The target was the sporulation transcriptional regulator SpoIIID from Bacillota.

Target sequence: MRDYIEERAVEIADYIIENSATVRQTAKQFRISKSTVHKDVTERLLQINPSLAQEARKVLDMNKSERHIRGGMATREKYLHQHLRQM

Starting nanobody, numbered sequentially along its chain: QVQLVESGGGLVQAGGSLRLSCAASGSDFSSRAMGWYRQAPGKQRDFLAVIGLFGFTKYADSVKGRFTISRDNAKNTAYLQMNSLKVEDTAVYYCAAHKRIRSPPDYWGQGTQVTVSS

Backbone model:
């Protein structure tokens, strides 16, 4: 039973990384709750493969940050690009 | 040990659909990821799709949106649903078993021919 849950945690992380998937998309894909996705990646996977857990966490964090600050980040990049080109 | 037998290949017109099956015999299907590959004459064997035990799927860009991999663990069978077929999809299609999604295949089927005519 422990090996079953550990294998699921690895698959969840691989899915998140390969598809840039959100927690909601991942939960739907695996037919589990969003809280289970978080627990698999943050708690269970960290004990099994810390580097994979960190990689999946970066994708999840990036998705959350992009929803909040995407407009601001895009505007900043456009502004910097325009100034560099005029030189 | 795992033996894999593909079926469902044949001749189909462009724009048509086929569903391939991969029947597994042996003790390990329920513990293995399953993949589909194809090889056209004179070319390397190309990855198409892989499915894990718990819901992971991945597709090659060339077939994403047209092909769907699935599995039925009760029947020890993996499937590849192929829609919107193109002449370029003509190849021998192989089923494969993986210990893990990111591991190379360690068992292969014999292959089934798919021919797409215009």
């Amino acid at each position: 039973m422990r090996d079953y849950i550990e294998e699921r945690a690895v698959e969840i992380a691989d899915y998140i990384i390969e598809n840039s998937a959100t927690v909601r998309q991942t939960a739907k894909q695996f037919r589990i709750s969003k809280s289970t996705v978080h627990k698999d990646v943050t708690e269970r996977l960290l004990q099994i493969n810390p580097s994979l857990a960190q990689e999946a966490r970066k994708v999840l964090d990036m998705n959350k940050s992009e929803r909040h600050i995407r407009g601001g980040m895009a505007t900043r990049e456009k502004y910097l690009h325009q100034h560099l080109r005029q030189m | 040990q795992v033996q894999l037998v593909e079926s469902g290949g044949g001749l189909v017109q462009a724009g048509g659909s086929l569903r391939l099956s991969c029947a597994a015999s042996g003790s390990d299907f329920s513990s293995r990821a399953m993949g589909w590959y194809r090889q056209a004459p004179g070319k390397q064997r190309d990855f198409l799709a892989v499915i894990g035990l718990f819901g992971f799927t991945k597709y090659a860009d060339s077939v994403k949106g047209r092909f769907t991999i699935s599995r039925d663990n009760a029947k020890n069978t993996a499937y590849l649903q192929m829609n919107s077929l193109k002449v370029e999809d003509t190849a021998v299609y192989y089923c494969a078993a993986h210990k893990r999604i990111r591991s190379p295949p360690d068992y292969w089927g014999q292959g089934t021919q798919v021919t797409v005519s215009s």

All structures and effects on binding described here were computed, not measured.

## Candidate 1: R102T

Introduced into the starting design, the first baseline, R102T was predicted to impair binding. Arg102, in the binder's CDR3 loop, had formed salt bridges with the target's Asp14 and Glu18. Threonine is short and uncharged, so losing these pairings was a plausible cause.

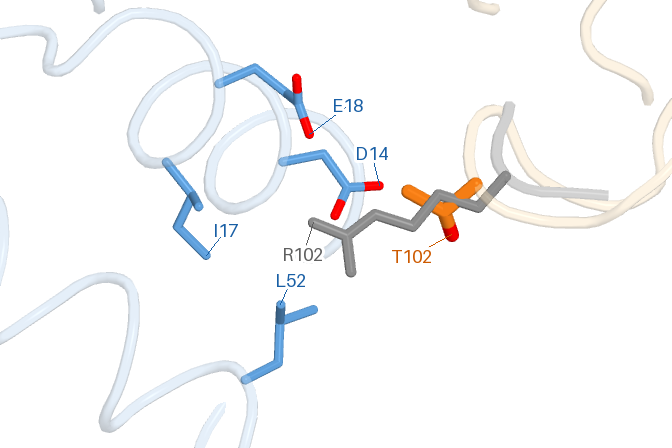
R102T near Asp14, Ile17, Glu18 and Leu52, with the old side chain gray, the new one orange and target residues blue. These views use one predicted model apiece and draw its polar contacts as dashes; the discussion ignores those that don't recur across predictions.

## Candidate 2: G52H

In this binder, G52H sharply reduced predicted binding. Gly52, in CDR2, had only grazed the target's Glu11. The variant could not be placed reliably, but an imidazole ring may have crowded a spot where glycine needed no room.

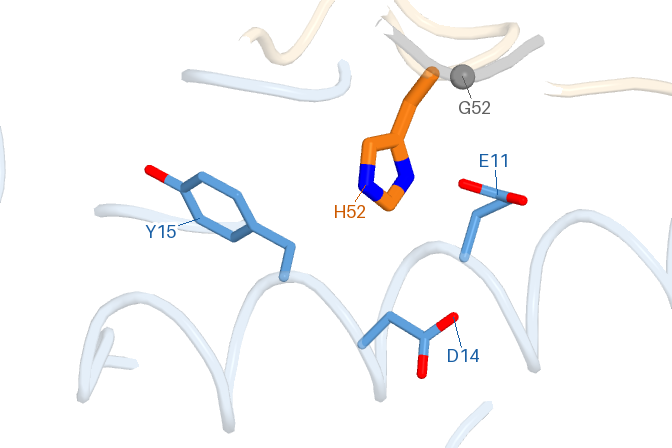
G52H beside target residues Glu11, Asp14 and Tyr15.

## Candidate 3: F56L+R102N

For modelled binding, F56L+R102N was detrimental. Phe56 in CDR2 had rested against the target's Glu11, Asp14, Tyr15 and Glu18. Leucine removed that ring while asparagine removed the charge of Arg102, and the two effects could not be separated.

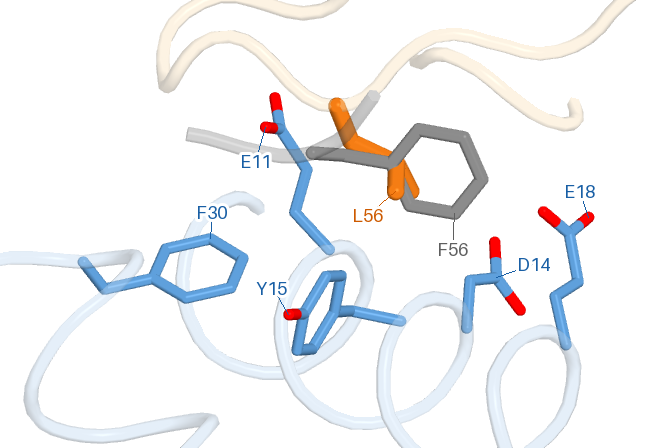
F56L among target residues Glu11, Asp14, Tyr15, Glu18 and Phe30.

## Candidate 4: F54K+F56V

Relative to the baseline, F54K+F56V seemed in the model to strongly disfavor complex formation. Phe54 in CDR2 had nestled among the target's Tyr4, Glu7, Arg8, Glu11 and Phe30. A flexible, charged lysine probably replaced its ring poorly, although valine at 56 may have contributed.

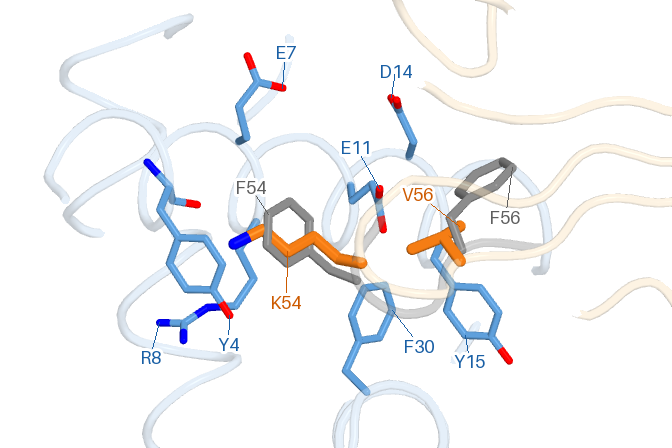
F54K+F56V overlaid on the baseline pose, near target residues Tyr4, Glu11, Tyr15 and Phe30.

## Candidate 5: F56N+K58N

Compared with the baseline, F56N+K58N produced looser predicted binding. Lys58 in CDR2 had formed a salt bridge with the target's Glu18, which Phe56 also touched. The asparagines offered neither a positive charge nor a nonpolar face, and either loss could have mattered.

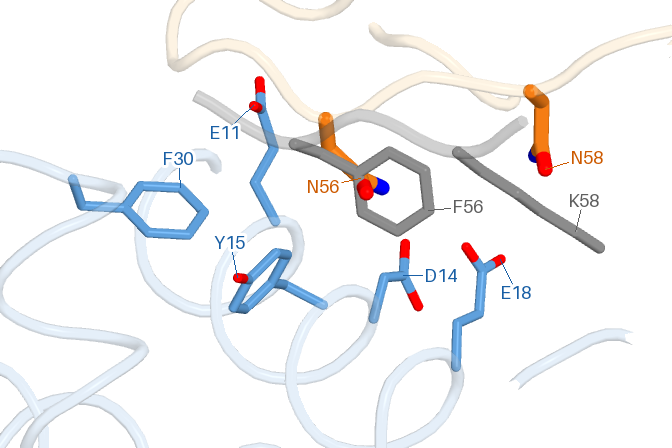
F56N+K58N near target residues Glu11, Tyr15 and Glu18.

## Candidate 6: F54D+R100Y

According to the model, F54D+R100Y likely diminished binding greatly. Aspartate would put a negative charge where Phe54 had met the target's Glu7 and Glu11, suggesting repulsion as well as lost packing. Arg100 in CDR3 had only brushed the target's Val10, but its replacement could not be discounted.

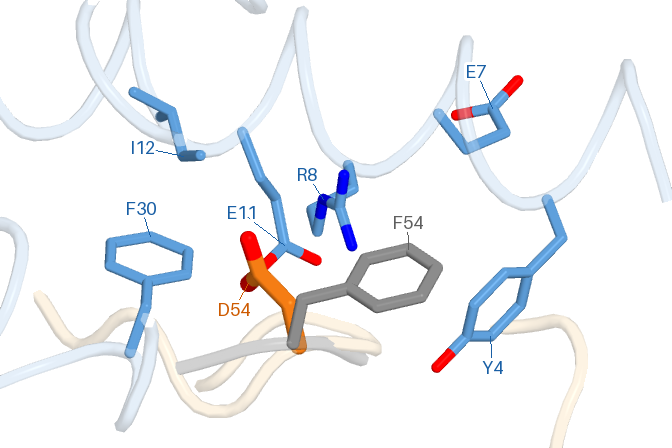
F54D overlaid on the baseline pose, near target residues Tyr4, Glu7, Glu11 and Phe30.

## Candidate 7: F56L+K58D

Swapped into the baseline, F56L+K58D was predicted to impair binding severely. Besides removing the Phe56 ring, it reversed the charge that had paired with the target's Glu18. Repulsion between carboxylates was plausible, although K58D was not examined alone.

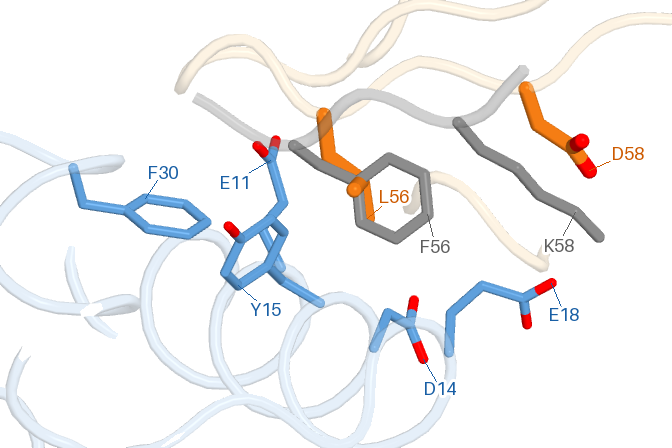
F56L+K58D near target residues Asp14, Tyr15 and Glu18.

## Candidate 8: K58R

In this binder, K58R boosted predicted binding and was carried into the baseline. Arginine kept the salt bridge to the target's Glu18, perhaps with better geometry through its broad guanidinium group. Meanwhile, the binder's Ile101 gained contact with the target's Asp14, and Arg102 in CDR3 lost its own bridge to Glu18.

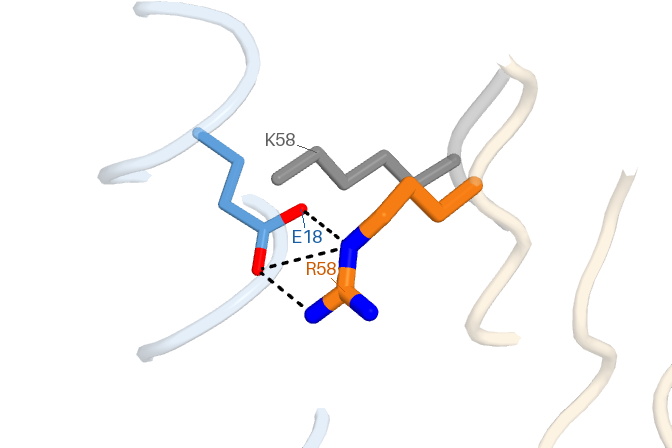
K58R beside the target's Glu18.

## Candidate 9: T57N

For computed binding, T57N was detrimental. Thr57 in CDR2 had made a hydrogen bond to the target's Gln29, whereas asparagine hardly met that residue. Both side chains are polar, so the placement of the threonine hydroxyl probably mattered.

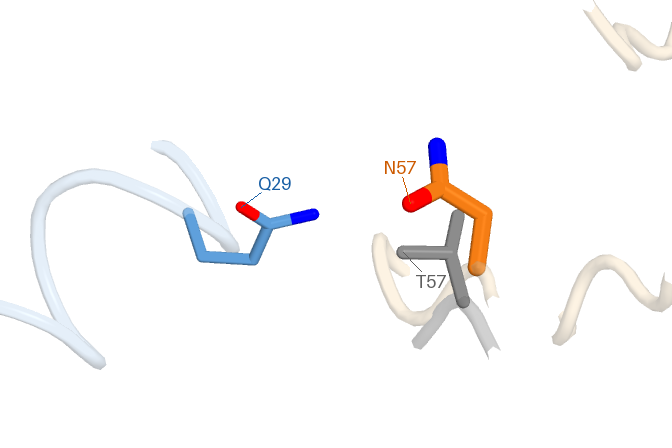
T57N beside the target's Gln29.

## Candidate 10: R102T

Relative to the baseline carrying Arg58, R102T was predicted to strongly disfavor complex formation. Here Arg102 had paired with the target's Asp14 and leaned on its Leu52. Threonine presumably replaced neither interaction, although no dependable structure emerged to confirm this.

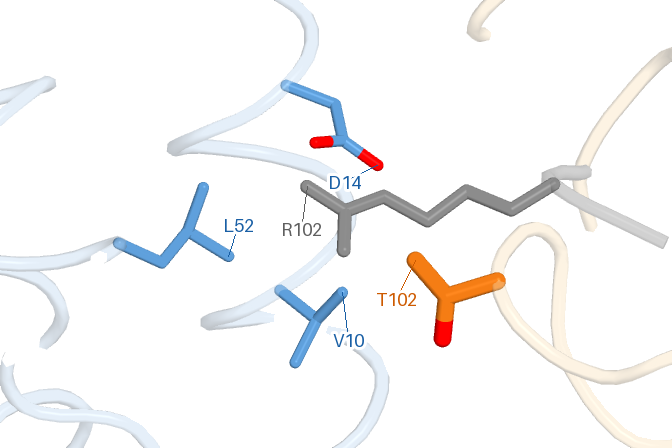
R102T near target residues Val10, Asp14 and Leu52.

## Candidate 11: G55E

G55E produced roughly equivalent predicted binding and was not retained. The backbone of Gly55 in CDR2 had hydrogen-bonded to the target's Glu11 and Gln29, which glutamate only skimmed. Gains elsewhere may have compensated: the binder's Arg58 formed a salt bridge with Asp14, Ile101 a backbone hydrogen bond with Glu7, and Arg102 a contact with Val10 of the target.

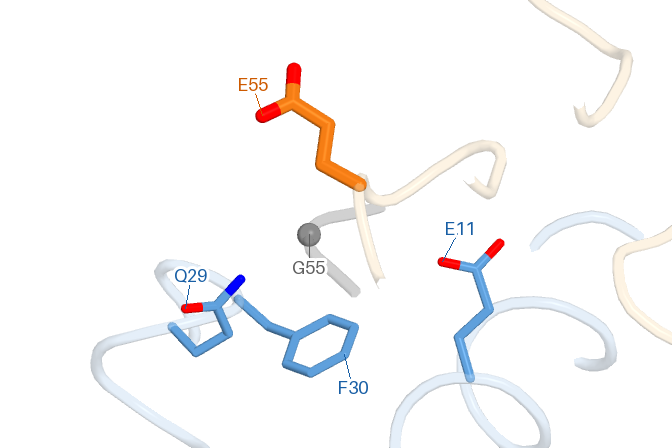
G55E near target residues Glu11, Gln29 and Phe30.

## Candidate 12: F56A

By the model's account, F56A likely enhanced binding, and it joined the baseline. Alanine kept the backbone hydrogen bond to the target's Glu11 and contacts with Glu11 and Tyr15, while exchanging Asp14 and Glu18 for Phe30. The binder's Thr57 gained a backbone hydrogen bond to the target's Asn19, and Arg100 now lay against the target's Val10 and formed a salt bridge with Asp14. Removing the bulky ring may have let both loops settle more favorably against the helical surface.

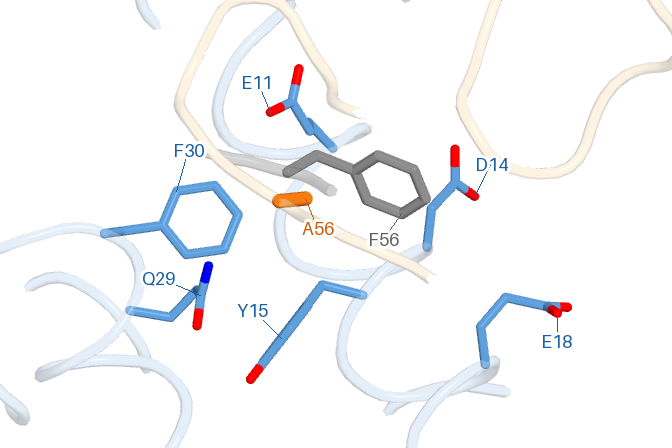
F56A among target residues Glu11, Asp14, Tyr15, Glu18 and Phe30.

## Candidate 13: G52V+F54D

Introduced into this baseline, G52V+F54D greatly impaired modelled binding. Valine added branched bulk near the target's Glu11, while aspartate replaced the well-packed Phe54 ring with an acid. Either could have disrupted CDR2.

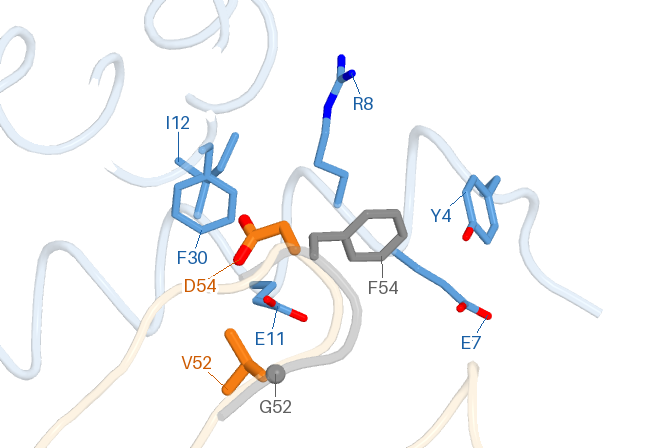
G52V+F54D overlaid on the baseline pose, near target residues Tyr4, Glu7, Glu11 and Phe30.

## Candidate 14: A56P

In this binder, A56P markedly reduced predicted binding. Ala56 had engaged the target's Glu11 through its backbone. Proline lacks an amide hydrogen and restricts the chain, so it probably broke that bond or distorted the loop.

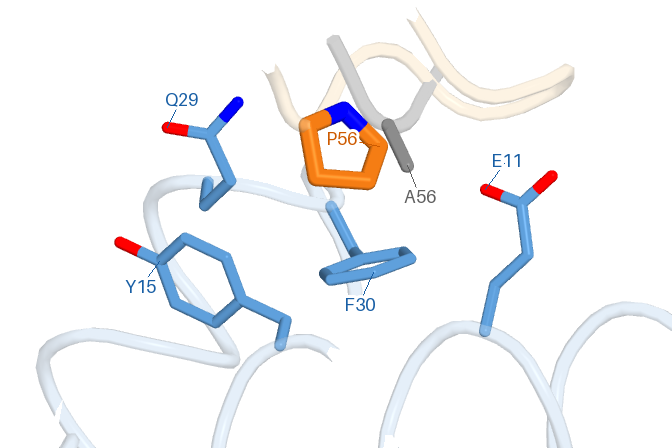
A56P near target residues Glu11, Tyr15, Gln29 and Phe30.

## Candidate 15: H98G+R102T

For predicted binding, H98G+R102T was beneficial, and both changes were kept. Arg102 had formed salt bridges with the target's Asp14, Glu18 and Glu55 and touched Ile17. Threonine simply sat against Asp14 and Glu18, and the binder's Ile101 lost contact with the target's Tyr15. Position 98 in CDR3 made no lasting contact before or after.

The contacts did not explain the gain. Since R102T alone had fared worse on earlier baselines, Gly98 may have let CDR3 rearrange, or Ala56 may have altered what the loop needed.

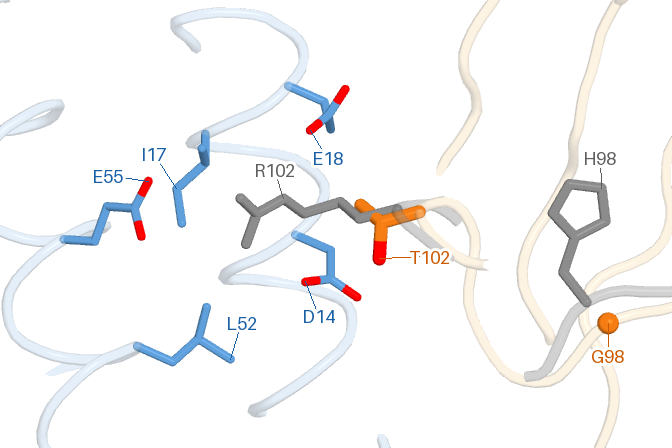
H98G+R102T with target residues Asp14, Ile17, Glu18, Leu52 and Glu55.

## Candidate 16: A56D

Against the new baseline, A56D appeared in the model to strongly disfavor complex formation. Ala56 had fitted against the target's Glu11, Tyr15 and Phe30. A carboxylate was probably ill suited to lying between an acid and two aromatic rings.

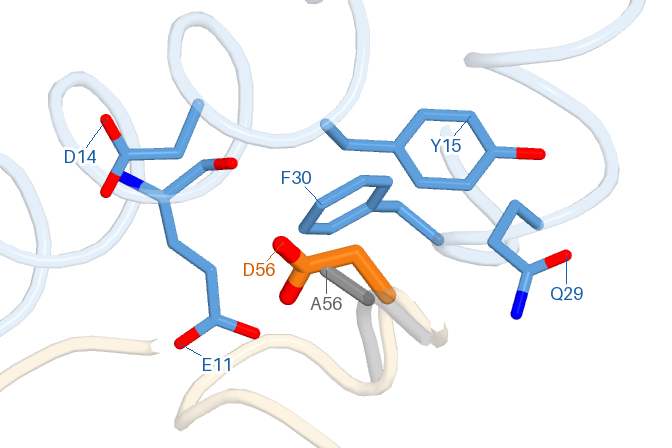
A56D overlaid on the baseline pose, near target residues Glu11, Tyr15 and Phe30.

## Candidate 17: F54Y+I101Y

Compared with the baseline, F54Y+I101Y produced much looser computed binding. Tyr54 kept the phenylalanine's contacts and added a hydrogen bond to the target's Glu7. Where Ile101 had touched the target's Asp14, tyrosine also reached Tyr15 and Glu18 and hydrogen-bonded to Asn19. The binder's Thr102 gained a hydrogen bond to Asp14, while Arg100 left the target's Val10. These mostly added contacts did not account for the decline.

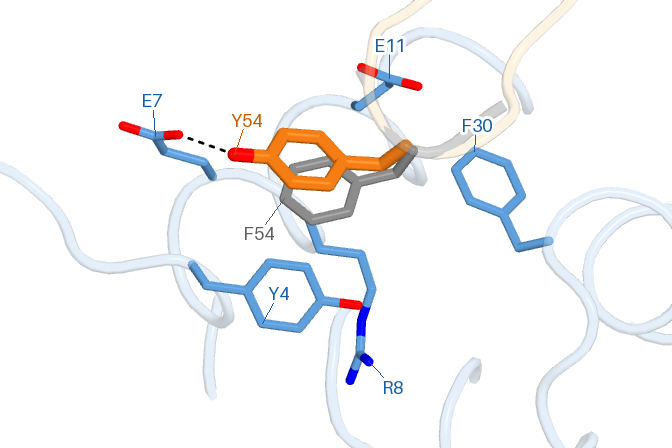
F54Y among target residues Tyr4, Glu7, Arg8, Glu11 and Phe30.

## Candidate 18: I101K

According to the model, I101K likely diminished binding substantially. Ile101 had lain against the target's Asp14, yet lysine gave no credible complex despite its complementary charge. The branched, nonpolar isoleucine may have helped to shape CDR3.

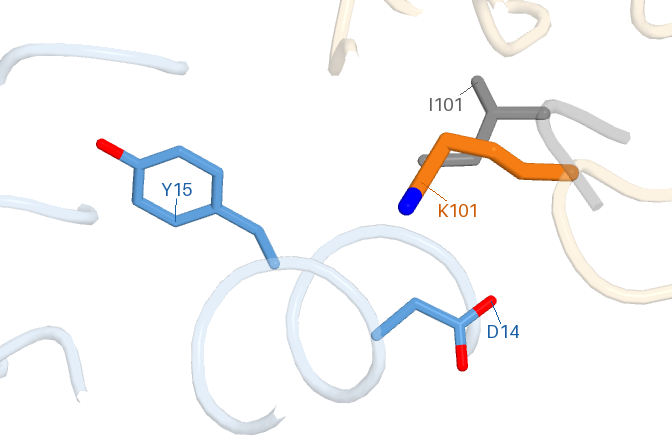
I101K beside target residues Asp14 and Tyr15.

## Candidate 19: A56S+G98R

Swapped into the baseline, A56S+G98R was predicted to impair binding severely. Serine added a hydroxyl where alanine had met the target's Tyr15 and Phe30. Gly98 had made no stable target contact, but arginine could have reshaped CDR3, so the cause remained unresolved.

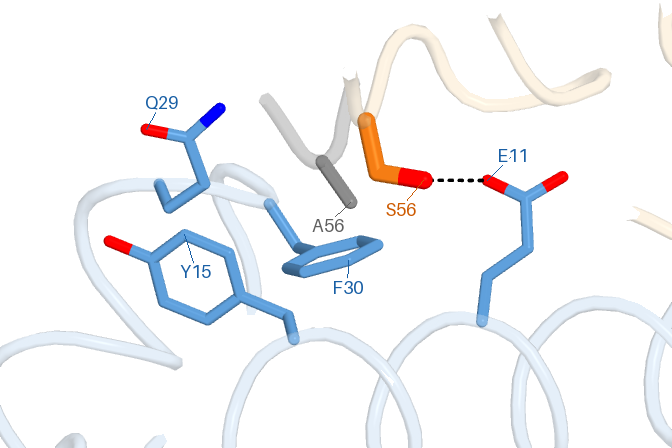
A56S near target residues Glu11, Tyr15, Gln29 and Phe30.

## The final design and the target's preferences

The best design was candidate 15, carrying F56A+K58R+H98G+R102T. It was predicted to bind far better than the starting nanobody, with moderate confidence in its interface.

Final sequence: QVQLVESGGGLVQAGGSLRLSCAASGSDFSSRAMGWYRQAPGKQRDFLAVIGLFGATRYADSVKGRFTISRDNAKNTAYLQMNSLKVEDTAVYYCAAGKRITSPPDYWGQGTQVTVSS

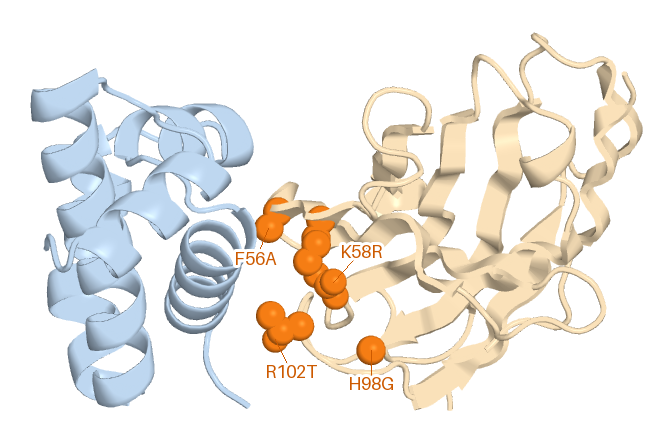
The final complex, with the target pale blue, the binder pale orange and the changed side chains as orange spheres.

The predictions favored a CDR2 whose backbone, from Leu53 to Ala56, hydrogen-bonded to the target's Glu11. Within that loop, they favored glycine at 52, phenylalanine at 54 against the target's Tyr4 and Phe30, a small nonpolar alanine at 56, threonine at 57 for the target's Gln29, and arginine at 58 for its Glu18. In CDR3, Arg100, Ile101 and Thr102 gathered around the target's Asp14, although threonine was favored only in a design that also carried Gly98 and Ala56.

They argued against bulk at binder position 52, proline or aspartate at 56, asparagine at 57 and lysine at 101. Less directly, paired changes warned against a charge at 54, an acid at 58, or tyrosines at both 54 and 101. On this acidic surface, the predictions favored a close backbone fit with well-placed positive charges over simply adding charge or contacts.